Scientist: The target is an AlpA family phage regulatory protein from Burkholderiales: MNIGMKPIYIDLPSVASVTSLSETTIQRLVRESQFPKPRQLSGNRVAWLVREVDEWSEARPISDLPPPMNTGARKKAA

The starting antibody Fv is: VH: EVQLVQSGAEVKKPGSSVKVSCKASGGTFSSLRISWVRQAPGQGLEWMGVIYLYWDDTNYAQKFQGRVTITADESTSTAYMELSSLRSEDTAVYYCARRERRRSHFDYWGQGTLVTVSS VL: NFMLTQPHSVSESPGKTVTISCTRSSGNIGDMVVQWYQQRPGSAPTTVIYENKKRPSGVPDRFSGSIDSSSNSASLTISGLKTEDEADYYCQSIDFSTTLWVFGGGTKLTVL

Colleague: Every structure and outcome here comes from computational prediction rather than from an assay.

Scientist: Numbering each chain sequentially, with H: and L: for the antibody and no prefix for the target, does L:E51M give better affinity than the starting design has?

Colleague: No, predicted affinity is about equal. In CDR-L2, L:Glu51 only grazes Ile62, whereas methionine rests against it. That hydrophobic pairing brings no net benefit, and L:Phe96 meanwhile shifts from Pro36 and Glu55 to Gln34 and Arg60. The start remains the incumbent.

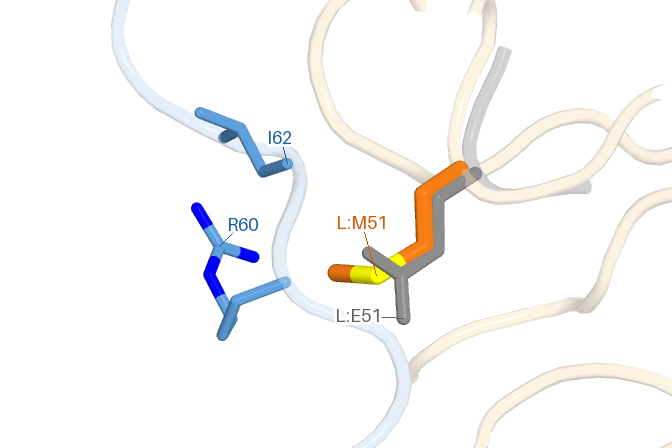
L:E51M near Arg60 and Ile62, with the old side chain gray, the new one orange and target residues blue. These views use one predicted model apiece and draw its polar contacts as dashes; a bond that most other predictions lack is treated as absent in the text.

Scientist: Does H:N59F tighten or loosen the complex?

Colleague: It loosens the modelled complex. H:Asn59 in CDR-H2 lies just within reach of Arg51. The phenylalanine design cannot be placed reliably, so it is only an inference that a large ring fits this polar edge poorly.

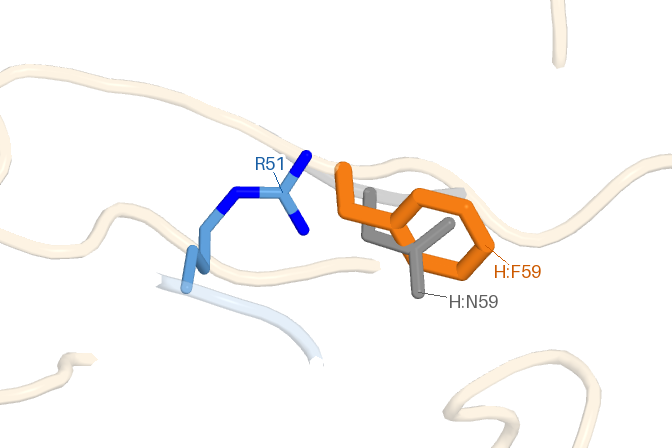
H:N59F beside the target's Arg51.

Scientist: Would L:V33Y help or hurt the interaction?

Colleague: It is predicted to hurt greatly. L:Val33 in CDR-L1 nestles against Ala59 and Pro61, and its backbone hydrogen-bonds to that of Ala59. Tyrosine yields no dependable structure, but its bulk may prevent so close an approach.

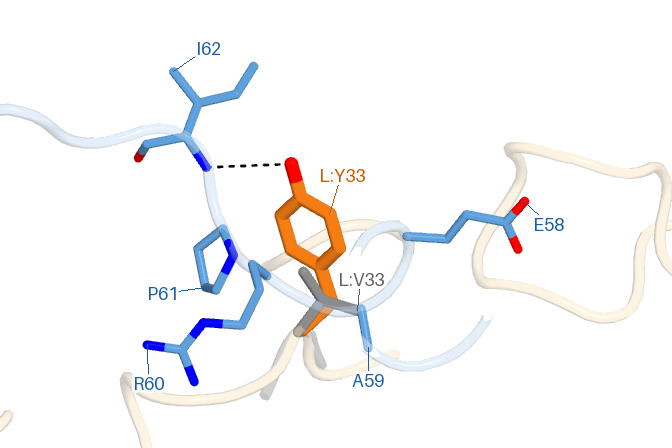
L:V33Y with the target stretch from Glu58 to Ile62.

Scientist: Does a design with both L:V33M and L:F96Y bind less or more avidly than the incumbent?

Colleague: Less avidly, by prediction. Besides replacing that valine, it alters L:Phe96 in CDR-L3, which lies against Pro36, Glu55 and Trp56. Both side chains grow, but their new positions are uncertain, and this design cannot apportion the blame.

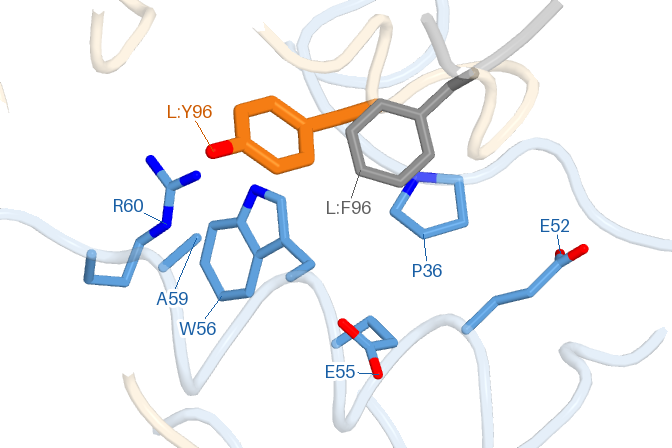
L:F96Y among target residues including Pro36, Glu55 and Trp56.

Scientist: Is H:W55Y with H:R99Q enhancing, neutral or detrimental for affinity?

Colleague: Strongly detrimental in the model. H:Trp55 in CDR-H2 covers Lys6, Val50, Arg51 and Asp54, hydrogen-bonding to the last, while H:Arg99 in CDR-H3 forms salt bridges with Glu55 and Glu58. The new arrangement is unresolved. A smaller ring, the loss of a positive charge facing the acidic helix, or both could be responsible.

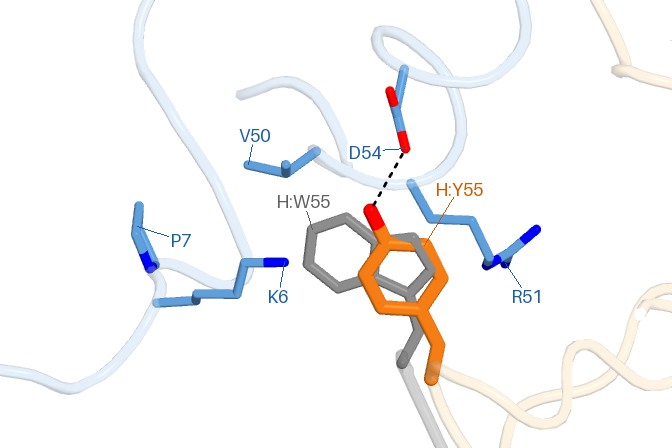
H:W55Y with Lys6, Val50, Arg51 and Asp54 of the target.

Scientist: Does H:S104Y improve on the incumbent's affinity?

Colleague: No, computed affinity is poorer. H:Ser104 in CDR-H3 merely brushes Glu58, and the tyrosine design has no trustworthy geometry, so the contacts do not explain the decline.

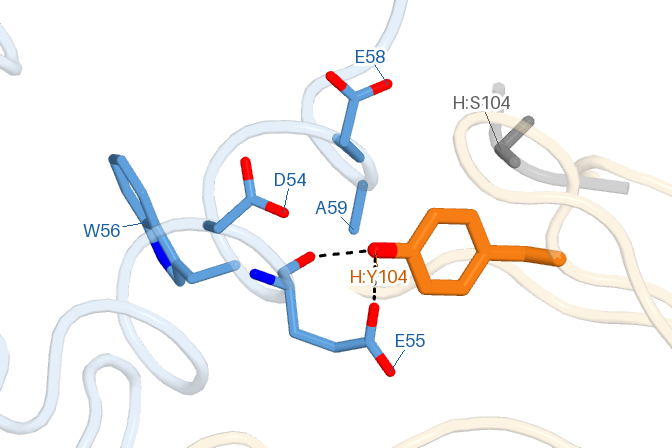
H:S104Y near the target's Asp54, Glu55, Glu58 and Ala59.

Scientist: In the model, is the complex tighter or looser with L:M32N?

Colleague: Tighter, as modelled. L:Met32 in CDR-L1 leans on Arg60, whereas asparagine hydrogen-bonds to it. A small polar amide plausibly suits this charged neighbour better than a greasy chain does. L:Thr99 also gains contact with Glu52. This design becomes the incumbent.

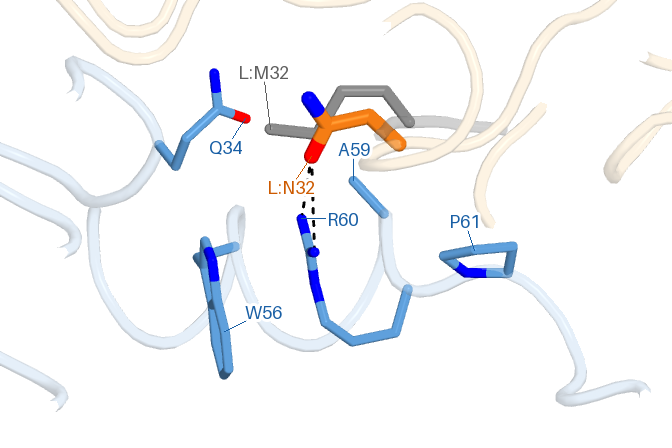
L:M32N with Arg60 and nearby Gln34, Ala59 and Pro61.

Scientist: On that background, would L:V33N help or hurt?

Colleague: Neither, really: predicted binding is about the same. Asparagine keeps the Ala59 contacts and adds hydrogen bonds to the backbones of Glu58 and Arg60, but gives up Pro61. Elsewhere, H:Trp55 loses Asp54 and L:Lys53 loses a salt bridge to Asp64. Gains and losses may cancel, and valine stays.

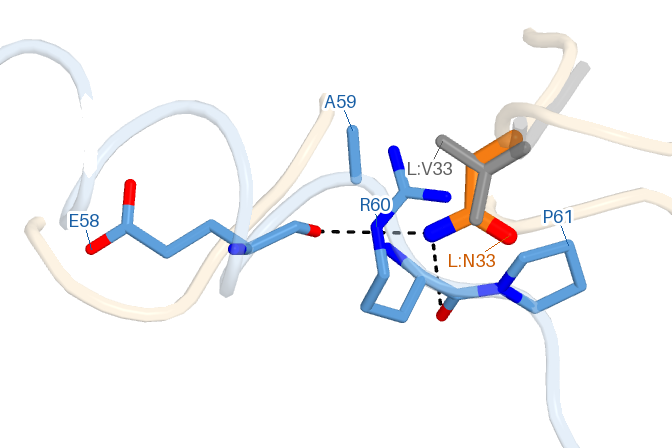
L:V33N alongside Glu58, Ala59, Arg60 and Pro61.

Scientist: Would H:W55K together with L:F96W make binding less or more avid?

Colleague: Far less avid, according to the prediction. Lysine replaces a broad ring with a positive charge near Lys6 and Arg51. Tryptophan enlarges L:Phe96, which in the incumbent already touches Gln34, Phe35, Pro36, Glu55, Trp56 and Ala59. Repulsion and crowding are both plausible, but no reliable structure distinguishes them.

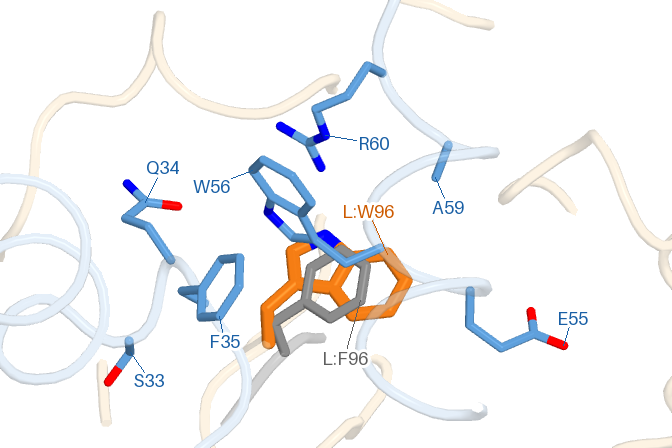
L:F96W amid target residues including Gln34, Phe35, Glu55 and Trp56.

Scientist: How would you classify L:F96Y alone: enhancing, neutral or detrimental?

Colleague: Severely detrimental to predicted affinity. The only addition is a hydroxyl at the ring's tip, yet the model no longer settles on a binding arrangement. I infer that the site lacks either room or a hydrogen-bond partner for it.

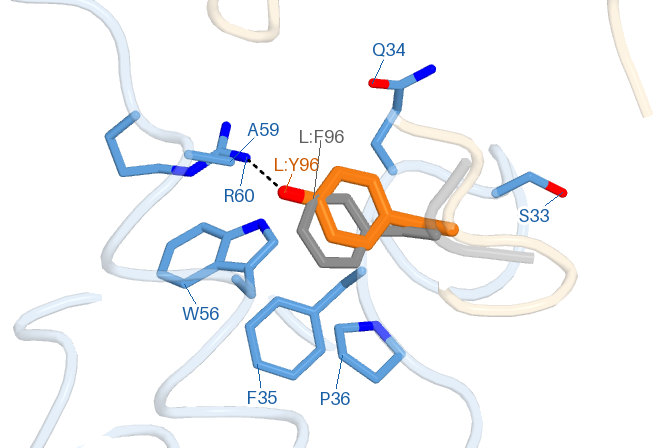
L:F96Y with the target's Gln34, Phe35, Pro36 and Trp56.

Scientist: Does H:D57K give better affinity?

Colleague: No, much poorer affinity is expected. H:Asp57 in CDR-H2 lies against Arg51 and forms a salt bridge with it. Where lysine would sit is unclear, but reversing the charge probably turns attraction into repulsion.

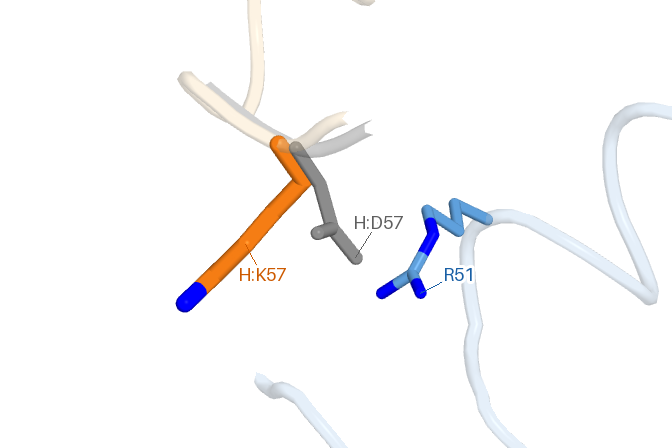
H:D57K next to the target's Arg51.

Scientist: Does L:F96A tighten or loosen the complex?

Colleague: It tightens the computed complex. Of the ring's many contacts, alanine keeps only Gln34. However, L:Ser97 now meets Ser33 and forms a backbone-to-backbone hydrogen bond with Lys37, while L:Ile94 trades Glu55 for Ala59 and L:Asp31 leaves Gln34. Removing bulk may let CDR-L3 settle better, which also fits the tyrosine and tryptophan results. A residue with many contacts is not necessarily the best one for its position. Alanine is carried forward.

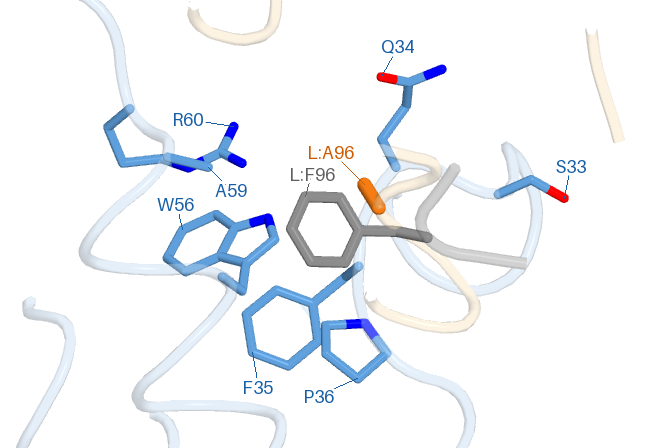
L:F96A near Ser33, Gln34, Pro36 and Trp56 of the target.

Scientist: Would H:S104Y combined with L:I94F help or hurt?

Colleague: Help, the model predicts, and both enter the incumbent. In CDR-L3, L:Phe94 keeps isoleucine's contact with Ala59 and also reaches Trp56. H:Tyr104 finds no consistent partner, where serine skimmed Glu58. H:Arg102 gains a salt bridge to Glu58, although the bridges from H:Arg33 to Asp54 and H:Arg99 to Glu55 disappear. Aromatic packing is a tempting explanation, since H:S104Y alone hurts an earlier design, but no design isolates L:I94F.

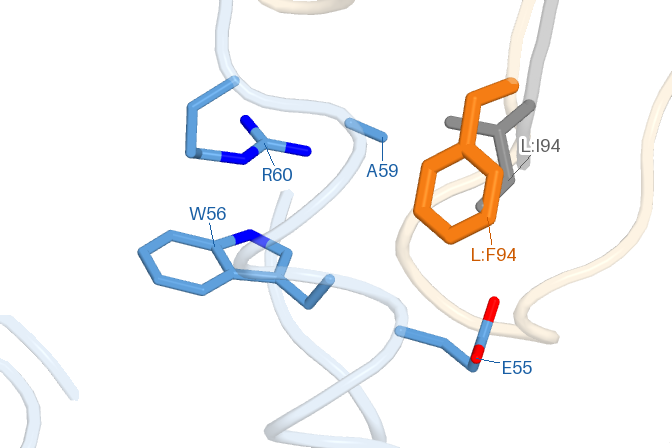
L:I94F with Glu55, Trp56, Ala59 and Arg60.

Scientist: Does the L:D31R design bind less or more avidly than this incumbent?

Colleague: About equally avidly, by prediction. This CDR-L1 position keeps its backbone hydrogen bond to Arg60 with either residue. Arginine adds a salt bridge to Glu32 and contact with Gln34, but approaches the positively charged Arg28, which may offset the gain. Aspartate stays.

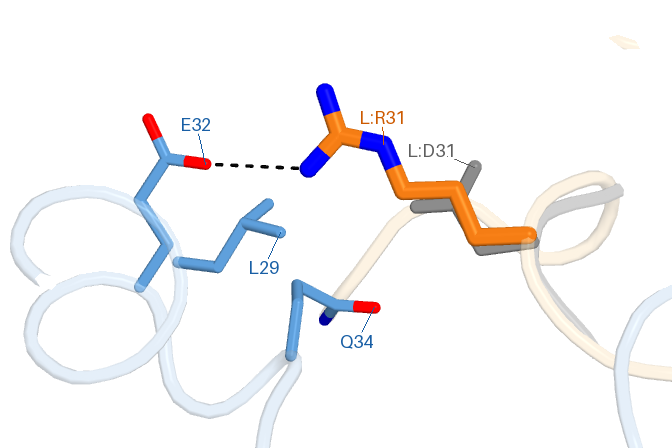
L:D31R near the target's Leu29, Glu32 and Gln34.

Scientist: Is H:Y54Q enhancing, neutral or detrimental?

Colleague: Detrimental to modelled affinity. H:Tyr54 in CDR-H2 lies along Lys6 and makes a backbone hydrogen bond to it, whereas glutamine holds no lasting contact. Neighbouring H:Trp55 also loses Lys6 and its hydrogen bond to Asp54, suggesting that the tyrosine helps position the loop.

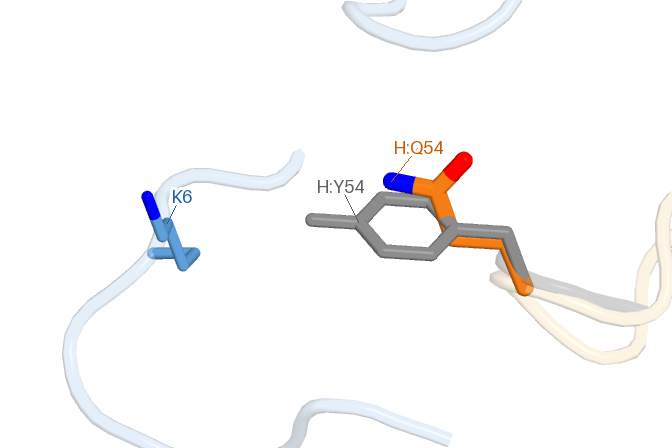
H:Y54Q beside the target's Lys6.

Scientist: Do H:R101S and L:N32L together give better affinity?

Colleague: No, far poorer predicted affinity. In CDR-H3, the salt bridge from H:Arg101 to Asp54 gives way to a serine that hardly reaches Glu58. L:Leu32 touches Ala59 but cannot make asparagine's hydrogen bond to Arg60. Either polar loss could matter, and a new hydrogen bond from L:Trp101 to Glu55 does not rescue the pair.

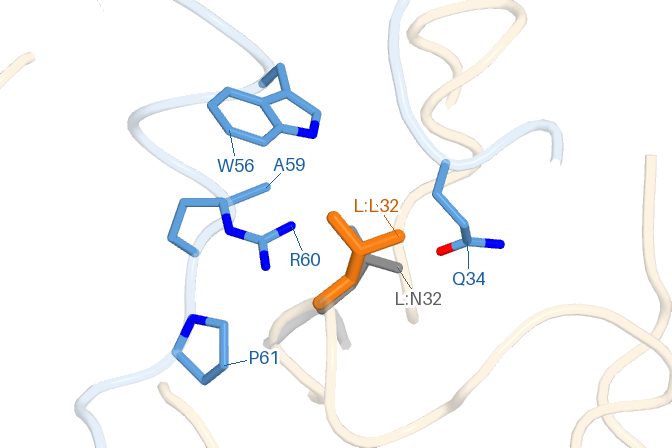
L:N32L with target residues including Ala59, Arg60 and Pro61.

Scientist: Does H:H105Y with L:S97L tighten or loosen the complex?

Colleague: It loosens the modelled complex greatly. H:His105 in CDR-H3 hydrogen-bonds to Glu58, while tyrosine has no stable contact. In CDR-L3, leucine keeps serine's contact with Ser33 and also presses against Lys37, and H:Arg99 recovers salt bridges to Glu55 and Glu58. The lost hydrogen bond or the added bulk may outweigh those gains, but the contacts do not explain so large a drop.

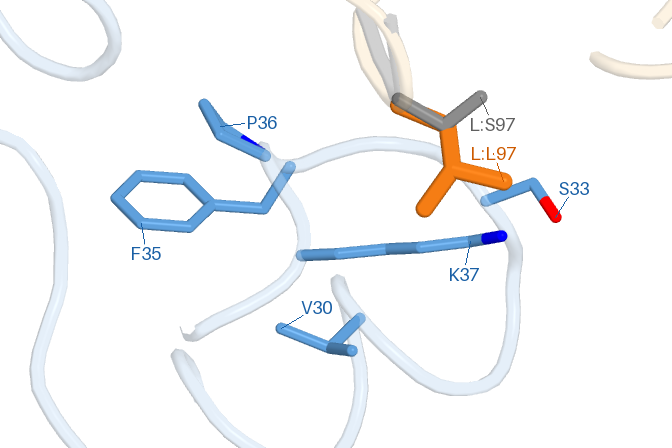
L:S97L near the target's Ser33, Pro36 and Lys37.

Scientist: Which design is best overall?

Colleague: The one carrying H:S104Y, L:M32N, L:I94F and L:F96A. Its interface is confidently modelled, and it is predicted to bind far better than the start: VH: EVQLVQSGAEVKKPGSSVKVSCKASGGTFSSLRISWVRQAPGQGLEWMGVIYLYWDDTNYAQKFQGRVTITADESTSTAYMELSSLRSEDTAVYYCARRERRRYHFDYWGQGTLVTVSS VL: NFMLTQPHSVSESPGKTVTISCTRSSGNIGDNVVQWYQQRPGSAPTTVIYENKKRPSGVPDRFSGSIDSSSNSASLTISGLKTEDEADYYCQSFDASTTLWVFGGGTKLTVL

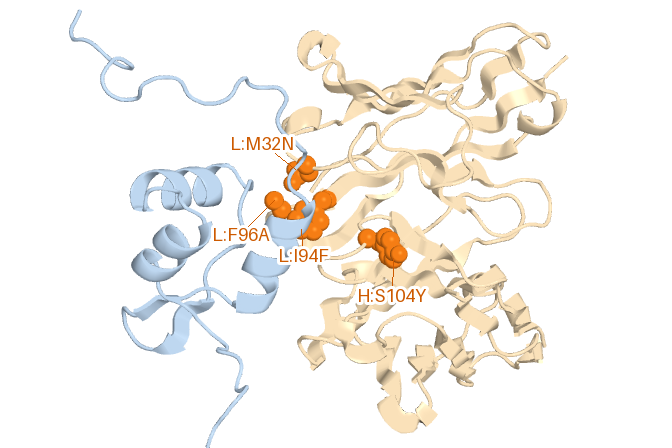
The whole final complex, with the target pale blue, the binder pale orange and side chains that differ from the start as orange spheres.

Scientist: What does this target want from a binder?

Colleague: The predictions favor positive and hydrogen-bonding side chains along the acidic helix face of Asp54, Glu55 and Glu58, supplied here by H:Arg33, H:Arg101, H:Arg102 and H:His105. Beside it, they favor the acidic H:Asp57 opposite Arg51, with the aromatic H:Tyr52, H:Tyr54 and H:Trp55 covering the patch around Arg51 and Lys6.

In the light chain, they favor a polar partner for Arg60 at L:Asn32, a compact residue such as L:Val33 or asparagine against the Ala59 backbone, and the small L:Ala96. The ring of L:Phe94 suits Trp56 and Ala59, at least in the company of H:Tyr104.

They argue against a positive charge in place of H:Asp57, removing the ring of H:Tyr54, and placing large rings at H:Asn59, L:Val33 or L:Ala96. Paired swaps that give up polar bonds to the acidic helix also fare badly in the model, even when new contacts appear elsewhere.